# Designing a minibinder against a HicB family antitoxin

The target is a HicB family antitoxin from a type II toxin-antitoxin system, and the sequence used here may cover just one of its domains. The binding site spans a set of beta strands, the loops around them and a neighbouring helical surface.

Target sequence: MERIIMNICASSDSFAAYSESCEGIYAAGDTVEECKKDVETAIDLIKKNLPEEQWPEQIKKDYVLVWRYDVQSLLYYYGNMLSLSGLERLTGIHQKQLWAYMHGRSKPRVQQKERIEKALHGFAAELSELSLV

The binder is a helical miniprotein of 87 residues that meets the target mainly through its N-terminal loop, helix 1 and helix 3.

Starting design: KIHFKPLIRALRRFFRYPGDPEVSAKERQKAFDELKKSLEDLKKEEDLSESEKKFLDKMAKDLEFFAKLINKFFDKFKEQIEDLAEQ

In silico complex, binder last:
């Protein structure tokens, strides 16, 4: 299974996606969710408009998309999913600060980036161990 | 901060006209030139974020990929014209 790494980044009016592991895939959207869906459109356009021998090698095979985010896009995506209060509970960072990061009004320092990443990884580990009774 | 939607729209013009080879080649070259100009202008912007810099750098690297596709369509177009001339 080929892994295509897609980077999502925030801009002043939208989000964009590009790949460092695959050529030619570029997408955008007003939300992170729309941008991710638009990646499928970008790949489809390559396949429909170019002969297969001209496709990037990674899309000639079965593949999965692996998402990477800048901090602003990550907080936008998971903030909309979990709420700011949920993110505060997970990260220990105040909602107003998370909101500022989410909207690009402040940039987290390295320690804050590491705190956010560690909190989300810890949450994923907890979810993977859950059992319903 | 850059505006991704116009930039992506410029790139996607590159794929817009697959039917008529002559029109498609001309329109793709125009789209490529506009994209290259936009990238050059955007890379001169001050206060680009780390993510924006990486995006623009990757798209600039991919210009070589798009250039190869333009050259391939020109070769195919030349073959079609030569075949018609022999009839």
């Amino acid at each position: 299974m080929e892994r295509i790494i897609m980077n999502i980044c925030a801009s002043s009016d939208s989000f964009a996606a590009y790949s460092e592991s695959c050529e030619g895939i570029y997408a955008a959207g007003d939300t992170v969710e729309e941008c991710k869906k638009d990646v499928e459109t970008a790949i489809d356009l390559i396949k429909k408009n170019l002969p297969e021998e001209q496709w990037p090698e990674q899309i000639k095979k079965d593949y999965v998309l692996v998402w990477r985010y800048d901090v602003q896009s990550l907080l936008y995506y998971y903030g909309n999913m979990l709420s700011l209060s949920g993110l505060e509970r997970l990260t220990g960072i105040h909602q107003k600060q998370l909101w500022a990061y989410m909207h690009g009004r402040s940039k987290p320092r390295v320690q804050q980036k590491e705190r956010i990443e560690k909190a989300l990884h810890g949450f994923a580990a907890e979810l993977s161990e859950l059992s319903l009774v | 901060k850059i505006h991704f939607k116009p930039l992506i729209r410029a790139l996607r013009r590159f794929f817009r006209y697959p039917g008529d080879p002559e029109v498609s080649a001309k329109e793709r070259q125009k789209a490529f030139d506009e994209l290259k100009k936009s990238l050059e202008d955007l890379k001169k912007e001050e206060d680009l974020s780390e993510s924006e810099k990486k995006f623009l750098d990757k798209m600039a690297k991919d210009l070589e990929f798009f250039a190869k596709l333009i050259n391939k369509f020109f070769d195919k177009f030349k073959e079609q014209i030569e075949d018609l001339a022999e009839q």

All structures and outcomes here are model predictions, so experiments might show different effects on binding. Each trial makes one or more mutations in the parent, meaning the best design so far, and is judged against it. Target residues are always identified as such; all others belong to the binder.

## Helices 1 and 3 across the target's strands and loops

Trial 1: What does Leu11→Asp do in helix 1, where the leucine rests against target Tyr26?

Prediction: The design is expected to be a weaker binder, and the parent stays. Asp11 only grazes target Gly24 and Tyr26. A short, charged side chain is probably a poor substitute for a nonpolar one beside this aromatic ring.

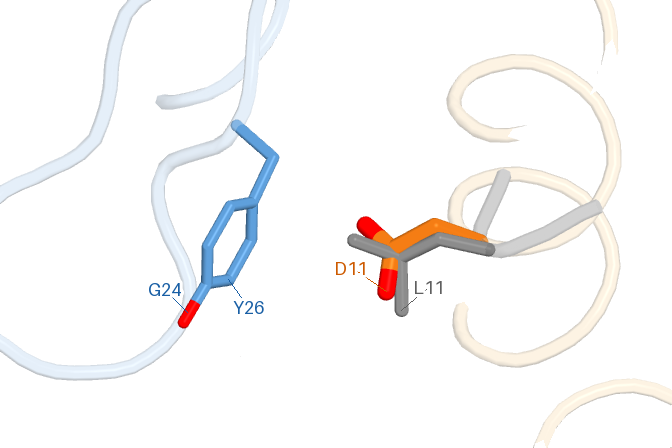
Leu11→Asp beside target Gly24 and Tyr26, with the old side chain gray, the new one orange and target residues blue. The close-ups each come from a single predicted structure, whose polar contacts are dashed; some don't hold up in repeat predictions, and the text doesn't count them.

Trial 2: How does Ile8→Leu fare, given that this helix 1 isoleucine lies against target Tyr26, Ala27 and Ala28?

Prediction: The mutation is predicted to be tolerated, but is not adopted. Leu8 covers the same residues, suggesting that this patch accepts either branching pattern in a nonpolar side chain of this size.

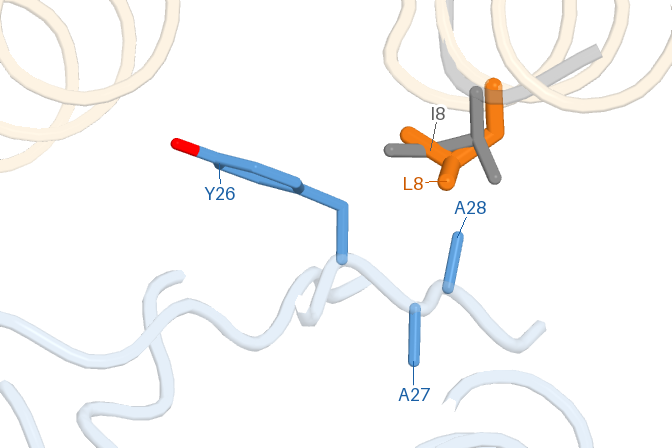
Ile8→Leu with target Tyr26, Ala27 and Ala28.

Trial 3: What follows from combining Ile8→Val, Ser51→Arg and Asp62→Pro? Ile8 covers target Tyr26 to Ala28. In helix 3, Ser51 touches target Cys9 and hydrogen-bonds to target Asp70, while Asp62 hydrogen-bonds to the target's Tyr26 and Gly24 backbone.

Prediction: The design is far less likely to bind, by the model, and is dropped. No reliable bound arrangement emerges. Proline may disrupt helix 3 while removing the aspartate's hydrogen bonds, but its effect cannot be separated from the others.

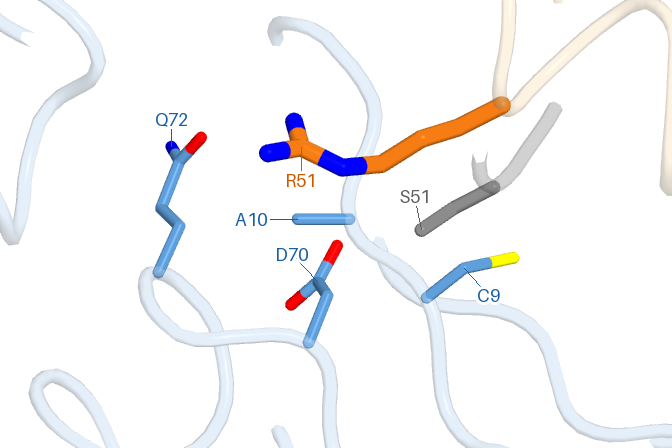
Ser51→Arg with target Cys9, Ala10, Asp70 and Gln72.

Trial 4: What happens with Lys72→Phe, farther along helix 3, where the lysine hardly reaches target Glu53?

Prediction: Predicted affinity increases, and Phe72 is carried forward. The ring settles against target Pro51 and Gln54, probably burying surface that the flexible, charged lysine leaves open to water.

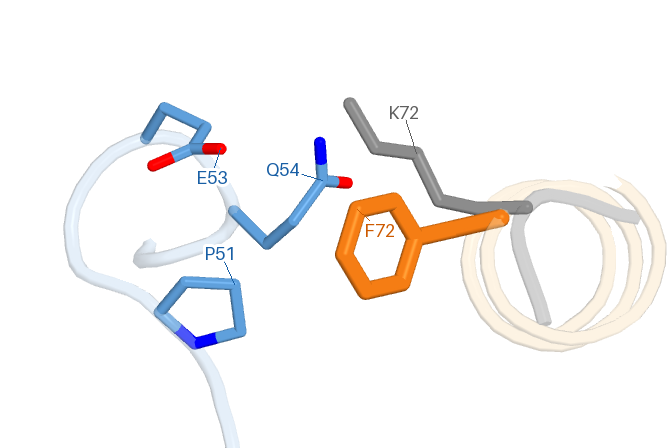
Lys72→Phe with target Pro51, Glu53 and Gln54.

Trial 5: How do Phe4→Leu, Ser51→Gly and Lys58→Thr act together? Phe4, in helix 1, contacts target Cys9, Ser11 and Ala16, and Ser51 meets target Cys9 and Asp70. Lys58, in helix 3, runs along target Tyr18 to Glu20 and hydrogen-bonds to the backbone of target Ser19 and Cys22.

Prediction: The combination is predicted to be advantageous, and all three mutations enter the parent. Leu4 retains target Ser11 and Ala16 and bonds through its backbone to target Asp13. Gly51 makes little contact, and Thr58 lies against target Tyr18, Glu20 and Tyr26. Ile2 also gains a backbone-to-backbone hydrogen bond with target Ser12. Smaller side chains may let the binder seat better, though no single mutation can take the credit.

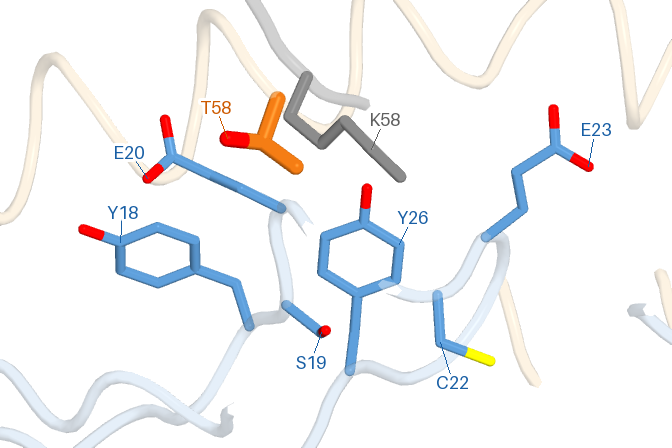
Lys58→Thr with target Tyr18, Ser19, Glu20, Cys22 and Tyr26.

## The N-terminal loop and the helical contacts

Trial 6: What is the effect of Lys1→Tyr, Phe15→Ala and Asp62→Tyr? Lys1 lies along target Ala10 to Ser12, Phe15 in helix 1 contacts target Ile46 and Leu50, and Asp62 bonds to target Gly24 and Tyr26.

Prediction: Predicted affinity decreases, so the parent stands. Tyr1 additionally reaches target Gln72 and Tyr76, and Tyr62 bonds to the backbone of target Ser19, Cys22 and Ile25. However, Ala15 has no lasting contact, and Leu4, Ile8 and Arg12 each lose some packing. A looser helix 1 may outweigh the gains.

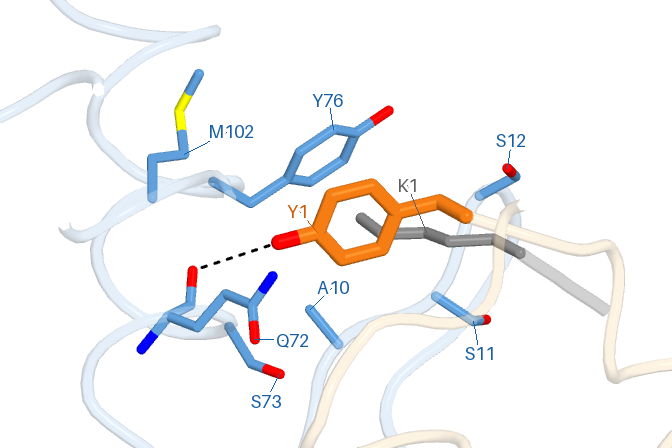
Lys1→Tyr with target Ala10, Ser11, Ser12, Gln72 and Tyr76.

Trial 7: What does Arg12→Lys do in helix 1? The arginine forms a salt bridge with target Asp38, bonds to the backbone of target Tyr26 and Asp38, and leans on target Ala42 and Leu45.

Prediction: Predicted affinity is about the same, and Arg12 stays. Lysine keeps the salt bridge and the contact with target Leu45, so arginine's extra hydrogen bonds appear dispensable.

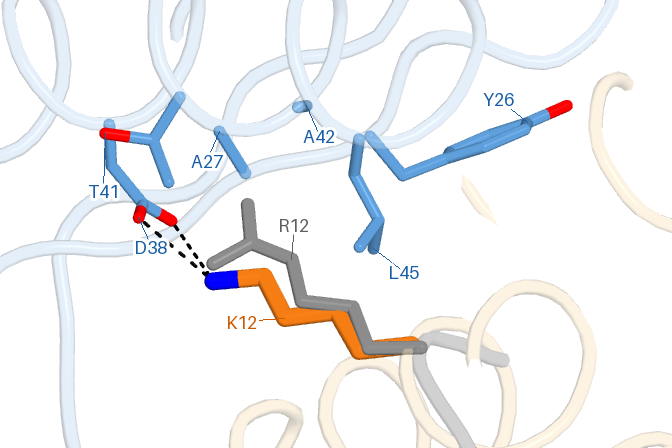
Arg12→Lys with target Tyr26, Asp38, Ala42 and Leu45.

Trial 8: How does Ser49→Gln fare in the loop before helix 3, where serine just brushes target Ala10 and Gln72?

Prediction: The design is about as likely to bind, by the model, and the parent is kept. The longer Gln49 reaches target Gln72 more fully, but a flexible polar contact at the rim probably adds little.

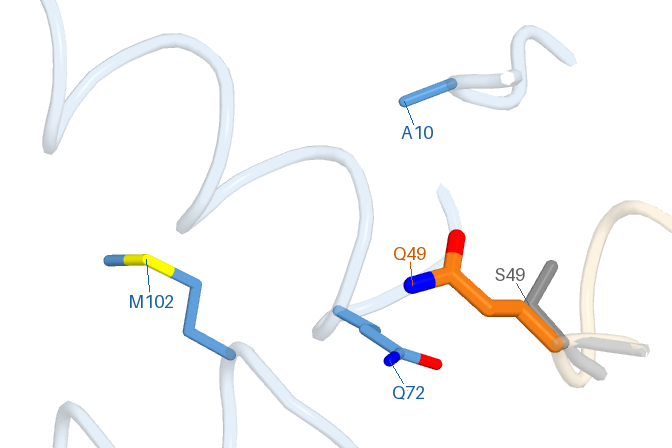
Ser49→Gln with target Ala10, Gln72 and Met102.

Trial 9: What comes of Glu52→Ile, early in helix 3, where the glutamate touches target Ser11?

Prediction: The mutation is predicted to be severely damaging and is discarded. Ile52 contacts target Ala10 and Ser11, while Lys1 loses those contacts and its hydrogen bond to target Ser12. Removing the charge or adding a branched side chain may matter, but the contacts alone do not explain so large a drop.

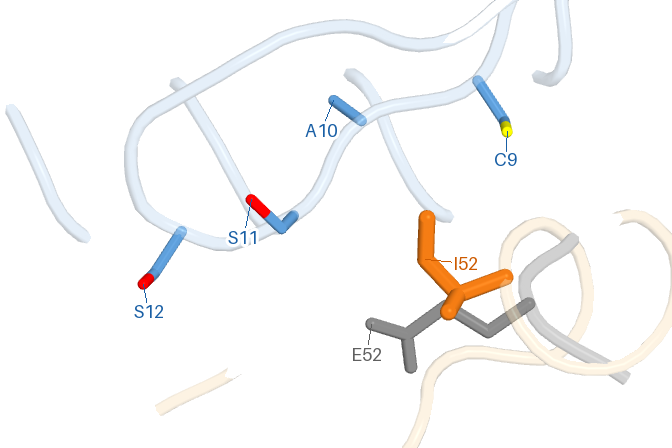
Glu52→Ile with target Cys9, Ala10, Ser11 and Ser12.

Trial 10: What happens with Leu4→Ile, Phe15→Val and Glu50→Val? Leu4 sits on target Ser11 and Ala16, Phe15 sits on target Ile46 and Leu50, and Glu50 in helix 3 skims target Lys107.

Prediction: This design is expected to be a weaker binder and is set aside. Ile4 preserves the leucine's contacts and Val50 meets target Gln72, but Val15 only grazes target Leu45 and Asn49. As in trial 6, shrinking residue 15 is a plausible cause, though it is not tested alone.

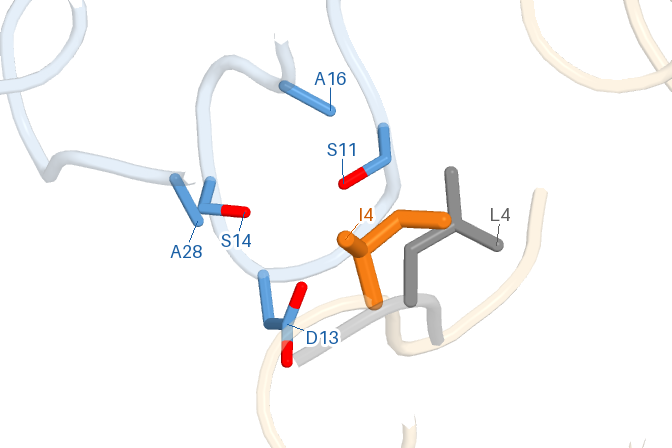
Leu4→Ile with target Ser11, Asp13, Ser14 and Ala16.

Trial 11: What does Lys1→Pro change, given that the lysine lies along target Ala10 to Ser12 and bonds through its backbone to that last serine?

Prediction: Proline is predicted to be tolerated, and Lys1 remains. Pro1 touches only target Ser12. The lysine's other contacts therefore seem to matter little, which makes their loss an unlikely explanation for trial 9.

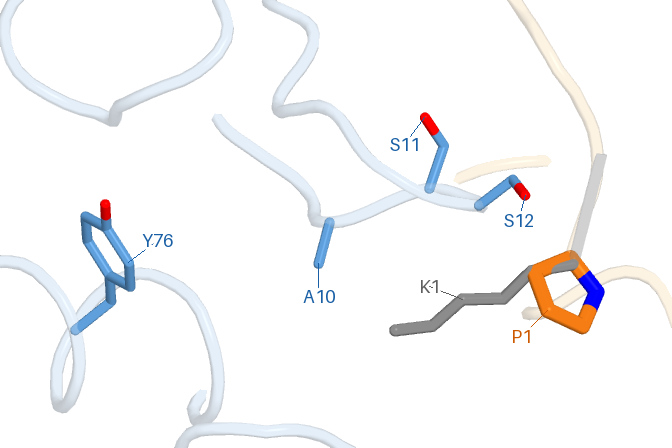
Lys1→Pro with target Ala10, Ser11, Ser12 and Tyr76.

Trial 12: How does the design respond to Ile2→Asn, Lys5→Tyr and Asp62→Val? The Ile2 backbone bonds to target Ser12. Lys5, in helix 1, touches target Asp13 and Ser14 and pairs with target Asp30, while Asp62 bonds to target Gly24 and Tyr26.

Prediction: Predicted affinity decreases sharply, leaving the parent in place. The model cannot position the binder with confidence. Valine lacks aspartate's hydrogen-bonding side chain and suits helices poorly, but either accompanying mutation could contribute.

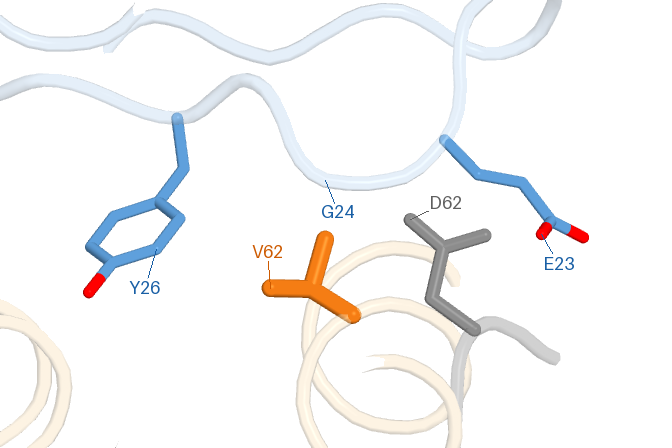
Asp62→Val with target Glu23, Gly24 and Tyr26.

Trial 13: What about Lys5→Tyr with Leu11→Ile and Lys54→Arg? Lys5 pairs with target Asp30, and Leu11 touches target Tyr26. Lys54, in helix 3, rests on target Tyr18 and forms a salt bridge with target Glu20.

Prediction: The design is expected to bind about as well as the parent, which stays. Tyr5 hydrogen-bonds to target Asp30 and extends over target Ala28 and Gly29, perhaps offsetting the lost salt bridge. Ile11 and Arg54 keep their predecessors' contacts. Tyr5 alone thus seems unlikely to account for trial 12.

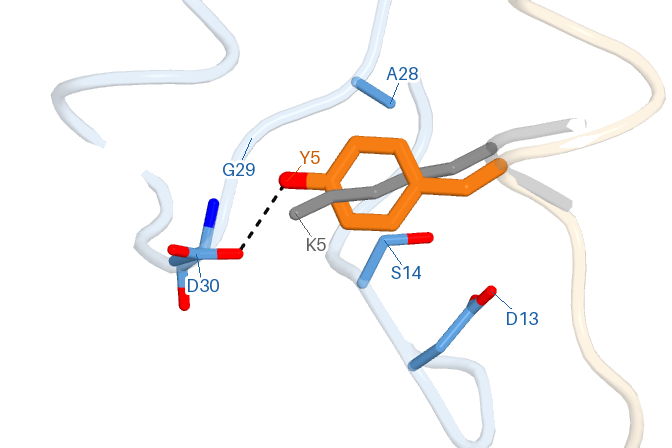
Lys5→Tyr with target Asp13, Ser14, Ala28, Gly29 and Asp30.

Trial 14: What results from Lys1→Arg, Leu4→Met and Leu69→Val? Lys1 contacts target Ala10 to Ser12, Leu4 contacts target Ser11 and Ala16, and Leu69 in helix 3 contacts target Leu50 and Gln54.

Prediction: Predicted affinity hardly moves, and none is adopted. Met4 reproduces the leucine's contacts, while Arg1 keeps only target Ser12 and Val69 only target Leu50. The contacts given up are probably minor ones.

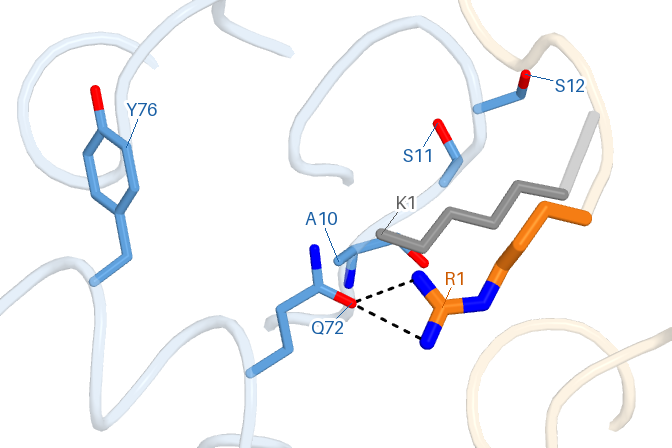
Lys1→Arg with target Ala10, Ser11, Ser12, Gln72 and Tyr76.

## Around target Tyr26 and Leu50

Trial 15: How do Arg12→Tyr, Pro18→Tyr and Asp62→Trp fare together? Arg12 pairs with target Asp38, and Pro18, in the loop after helix 1, brushes target Asn49 and Leu50. Asp62 bonds to target Gly24 and Tyr26, close to the like charge of target Glu23.

Prediction: The set is predicted to be tolerated, without displacing the parent. Tyr12 hydrogen-bonds to target Asp38 and keeps the arginine's bonds to the target backbone. Tyr18 touches target Leu50 and bonds to target Gln54, and Trp62 covers target Glu23, Gly24 and Tyr26. Added aromatic packing and relief of charge repulsion may compensate for the lost polar interactions.

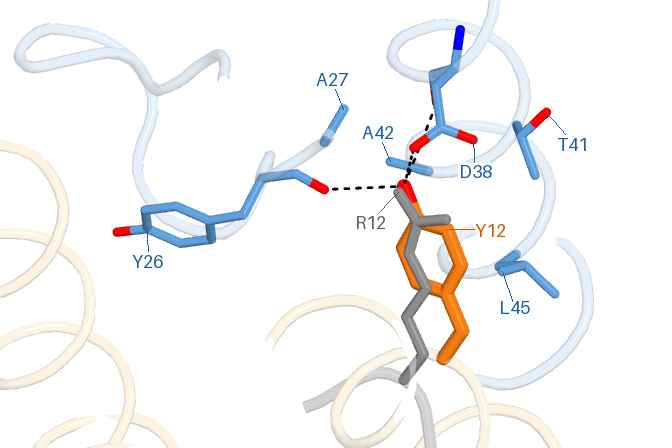
Arg12→Tyr with target Tyr26, Asp38, Ala42 and Leu45.

Trial 16: What do Leu4→Arg, Asp62→Thr and Phe73→Ile do? Leu4 rests on target Ser11 and Ala16, Asp62 bonds to target Gly24 and Tyr26, and Phe73 in helix 3 touches target Leu50.

Prediction: A much weaker binder is expected, and the parent is retained. The binder's placement is too uncertain to assign contacts. Burying a charge at position 4 or placing a small branched residue at 62 could each be costly.

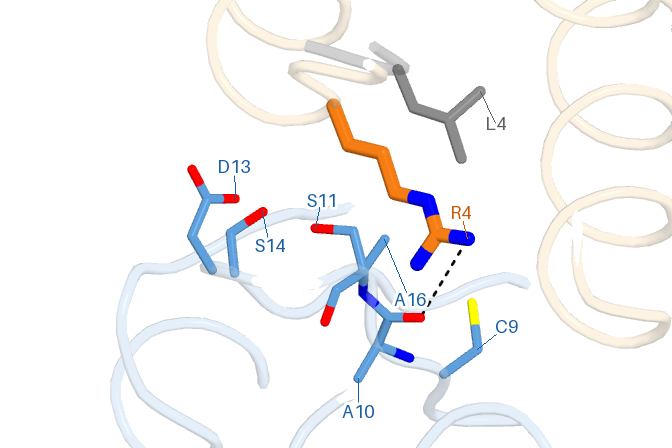
Leu4→Arg with target Cys9, Ser11, Asp13 and Ala16.

Trial 17: What is the effect of Met59→His in helix 3, where methionine lies against target Tyr26 and bonds to it through the backbone?

Prediction: By the model, the design is far less likely to bind, so Met59 stays. No dependable complex is predicted. Since this is the only mutation, a flexible nonpolar side chain appears important here, and histidine's rigid polar ring may not fit beside the tyrosine.

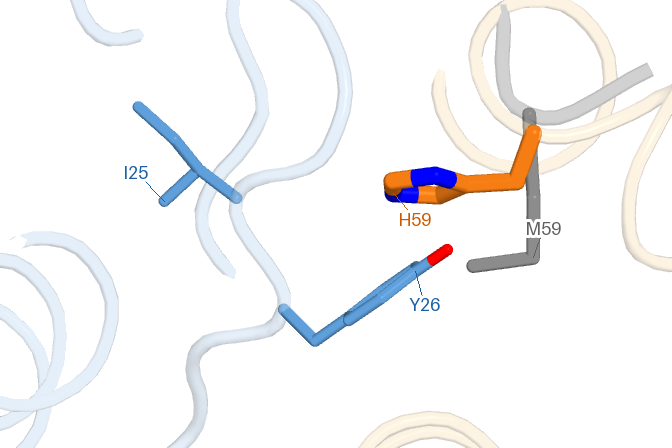
Met59→His with target Ile25 and Tyr26.

Trial 18: What follows from Gly19→Leu, Ser49→Leu and Asp62→Leu? In the binder's loops, Gly19 lightly touches target Asn49, and Ser49 skims target Ala10 and Gln72. Asp62 bonds to target Gly24 and Tyr26.

Prediction: The combination is predicted to be highly damaging and is not kept. The model settles on no clear binding mode. Leucine may restrict a loop that needs glycine's flexibility, or fail to make up for the hydrogen bonds of Asp62.

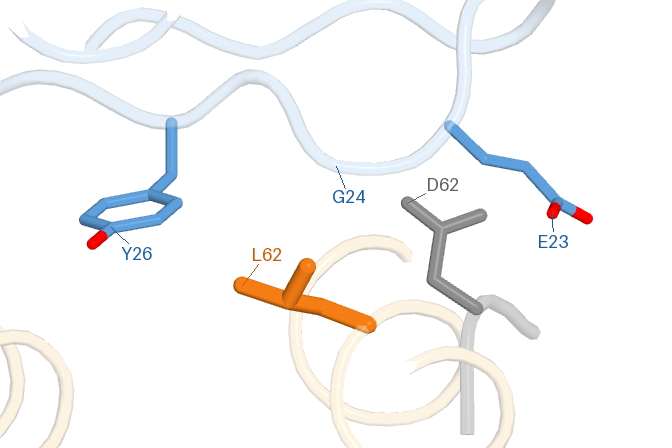
Asp62→Leu with target Glu23, Gly24 and Tyr26.

Trial 19: How do Phe15→Tyr, Lys54→Arg and Phe65→Tyr act together? Phe15 contacts target Ile46 and Leu50, Lys54 meets target Tyr18 and Glu20, and Phe65 in helix 3 lies on target Glu23, Gly24 and Pro56.

Prediction: The design is expected to be a stronger binder, and all three mutations are kept. Both tyrosines preserve the ring contacts and add hydrogen bonds to the target backbone, Tyr15 at target Gly24 and Tyr65 at target Gln54. Tyr15 also gains target Leu45 and Asn49, while Arg54 maintains the salt bridge. The new hydroxyls plausibly explain the gain, although neither is tested alone.

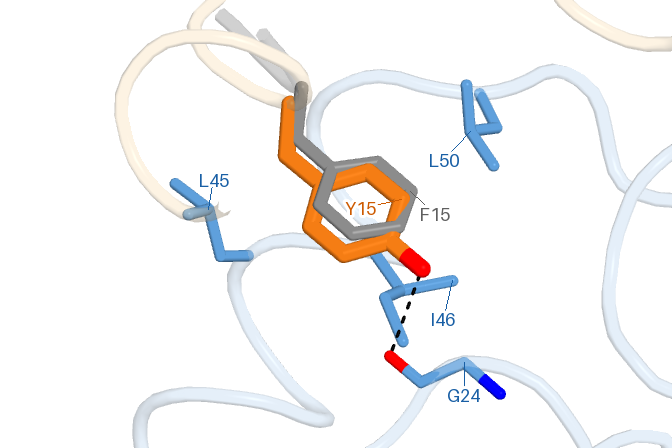
Phe15→Tyr with target Gly24, Leu45, Ile46 and Leu50.

## The whole interface

The best design comes from trial 19 and is far more likely to bind than the starting design, by the model. It carries Phe4→Leu, Phe15→Tyr, Ser51→Gly, Lys54→Arg, Lys58→Thr, Phe65→Tyr and Lys72→Phe, and its interface is predicted with confidence.

Final design: KIHLKPLIRALRRFYRYPGDPEVSAKERQKAFDELKKSLEDLKKEEDLSEGEKRFLDTMAKDLEYFAKLINFFFDKFKEQIEDLAEQ

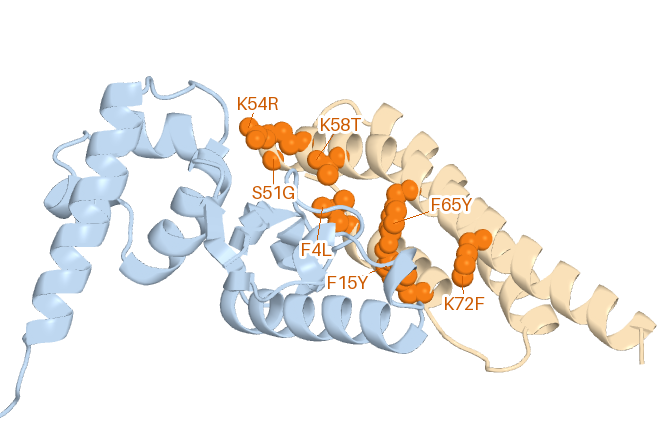
The final complex, with the target pale blue, the binder pale orange and side chains that differ from the start as orange spheres.

The predictions favor nonpolar side chains around target Tyr26, supplied by Ile8, Leu11, Phe55 and Met59. They also favor broad coverage of the target surface from Leu45 to Pro56, with phenylalanine at binder position 72 and tyrosines at 15 and 65 that can both pack and hydrogen-bond. Along the target's strands, they favor a medium nonpolar residue at binder position 4 together with small residues at 51 and 58.

Target Asp30, Asp38 and Glu20 are met by positive side chains at binder positions 5, 12 and 54, although a hydrogen-bonding tyrosine is tolerated at 5 or 12 in the combinations tried. Binder position 1 appears permissive.

The predictions argue against aspartate at binder position 11, histidine at 59, isoleucine at 52 and, less certainly, small residues at 15. Asp62 is safest left in place: it is never changed alone, but of the designs that replace it, only the one with tryptophan holds its predicted affinity.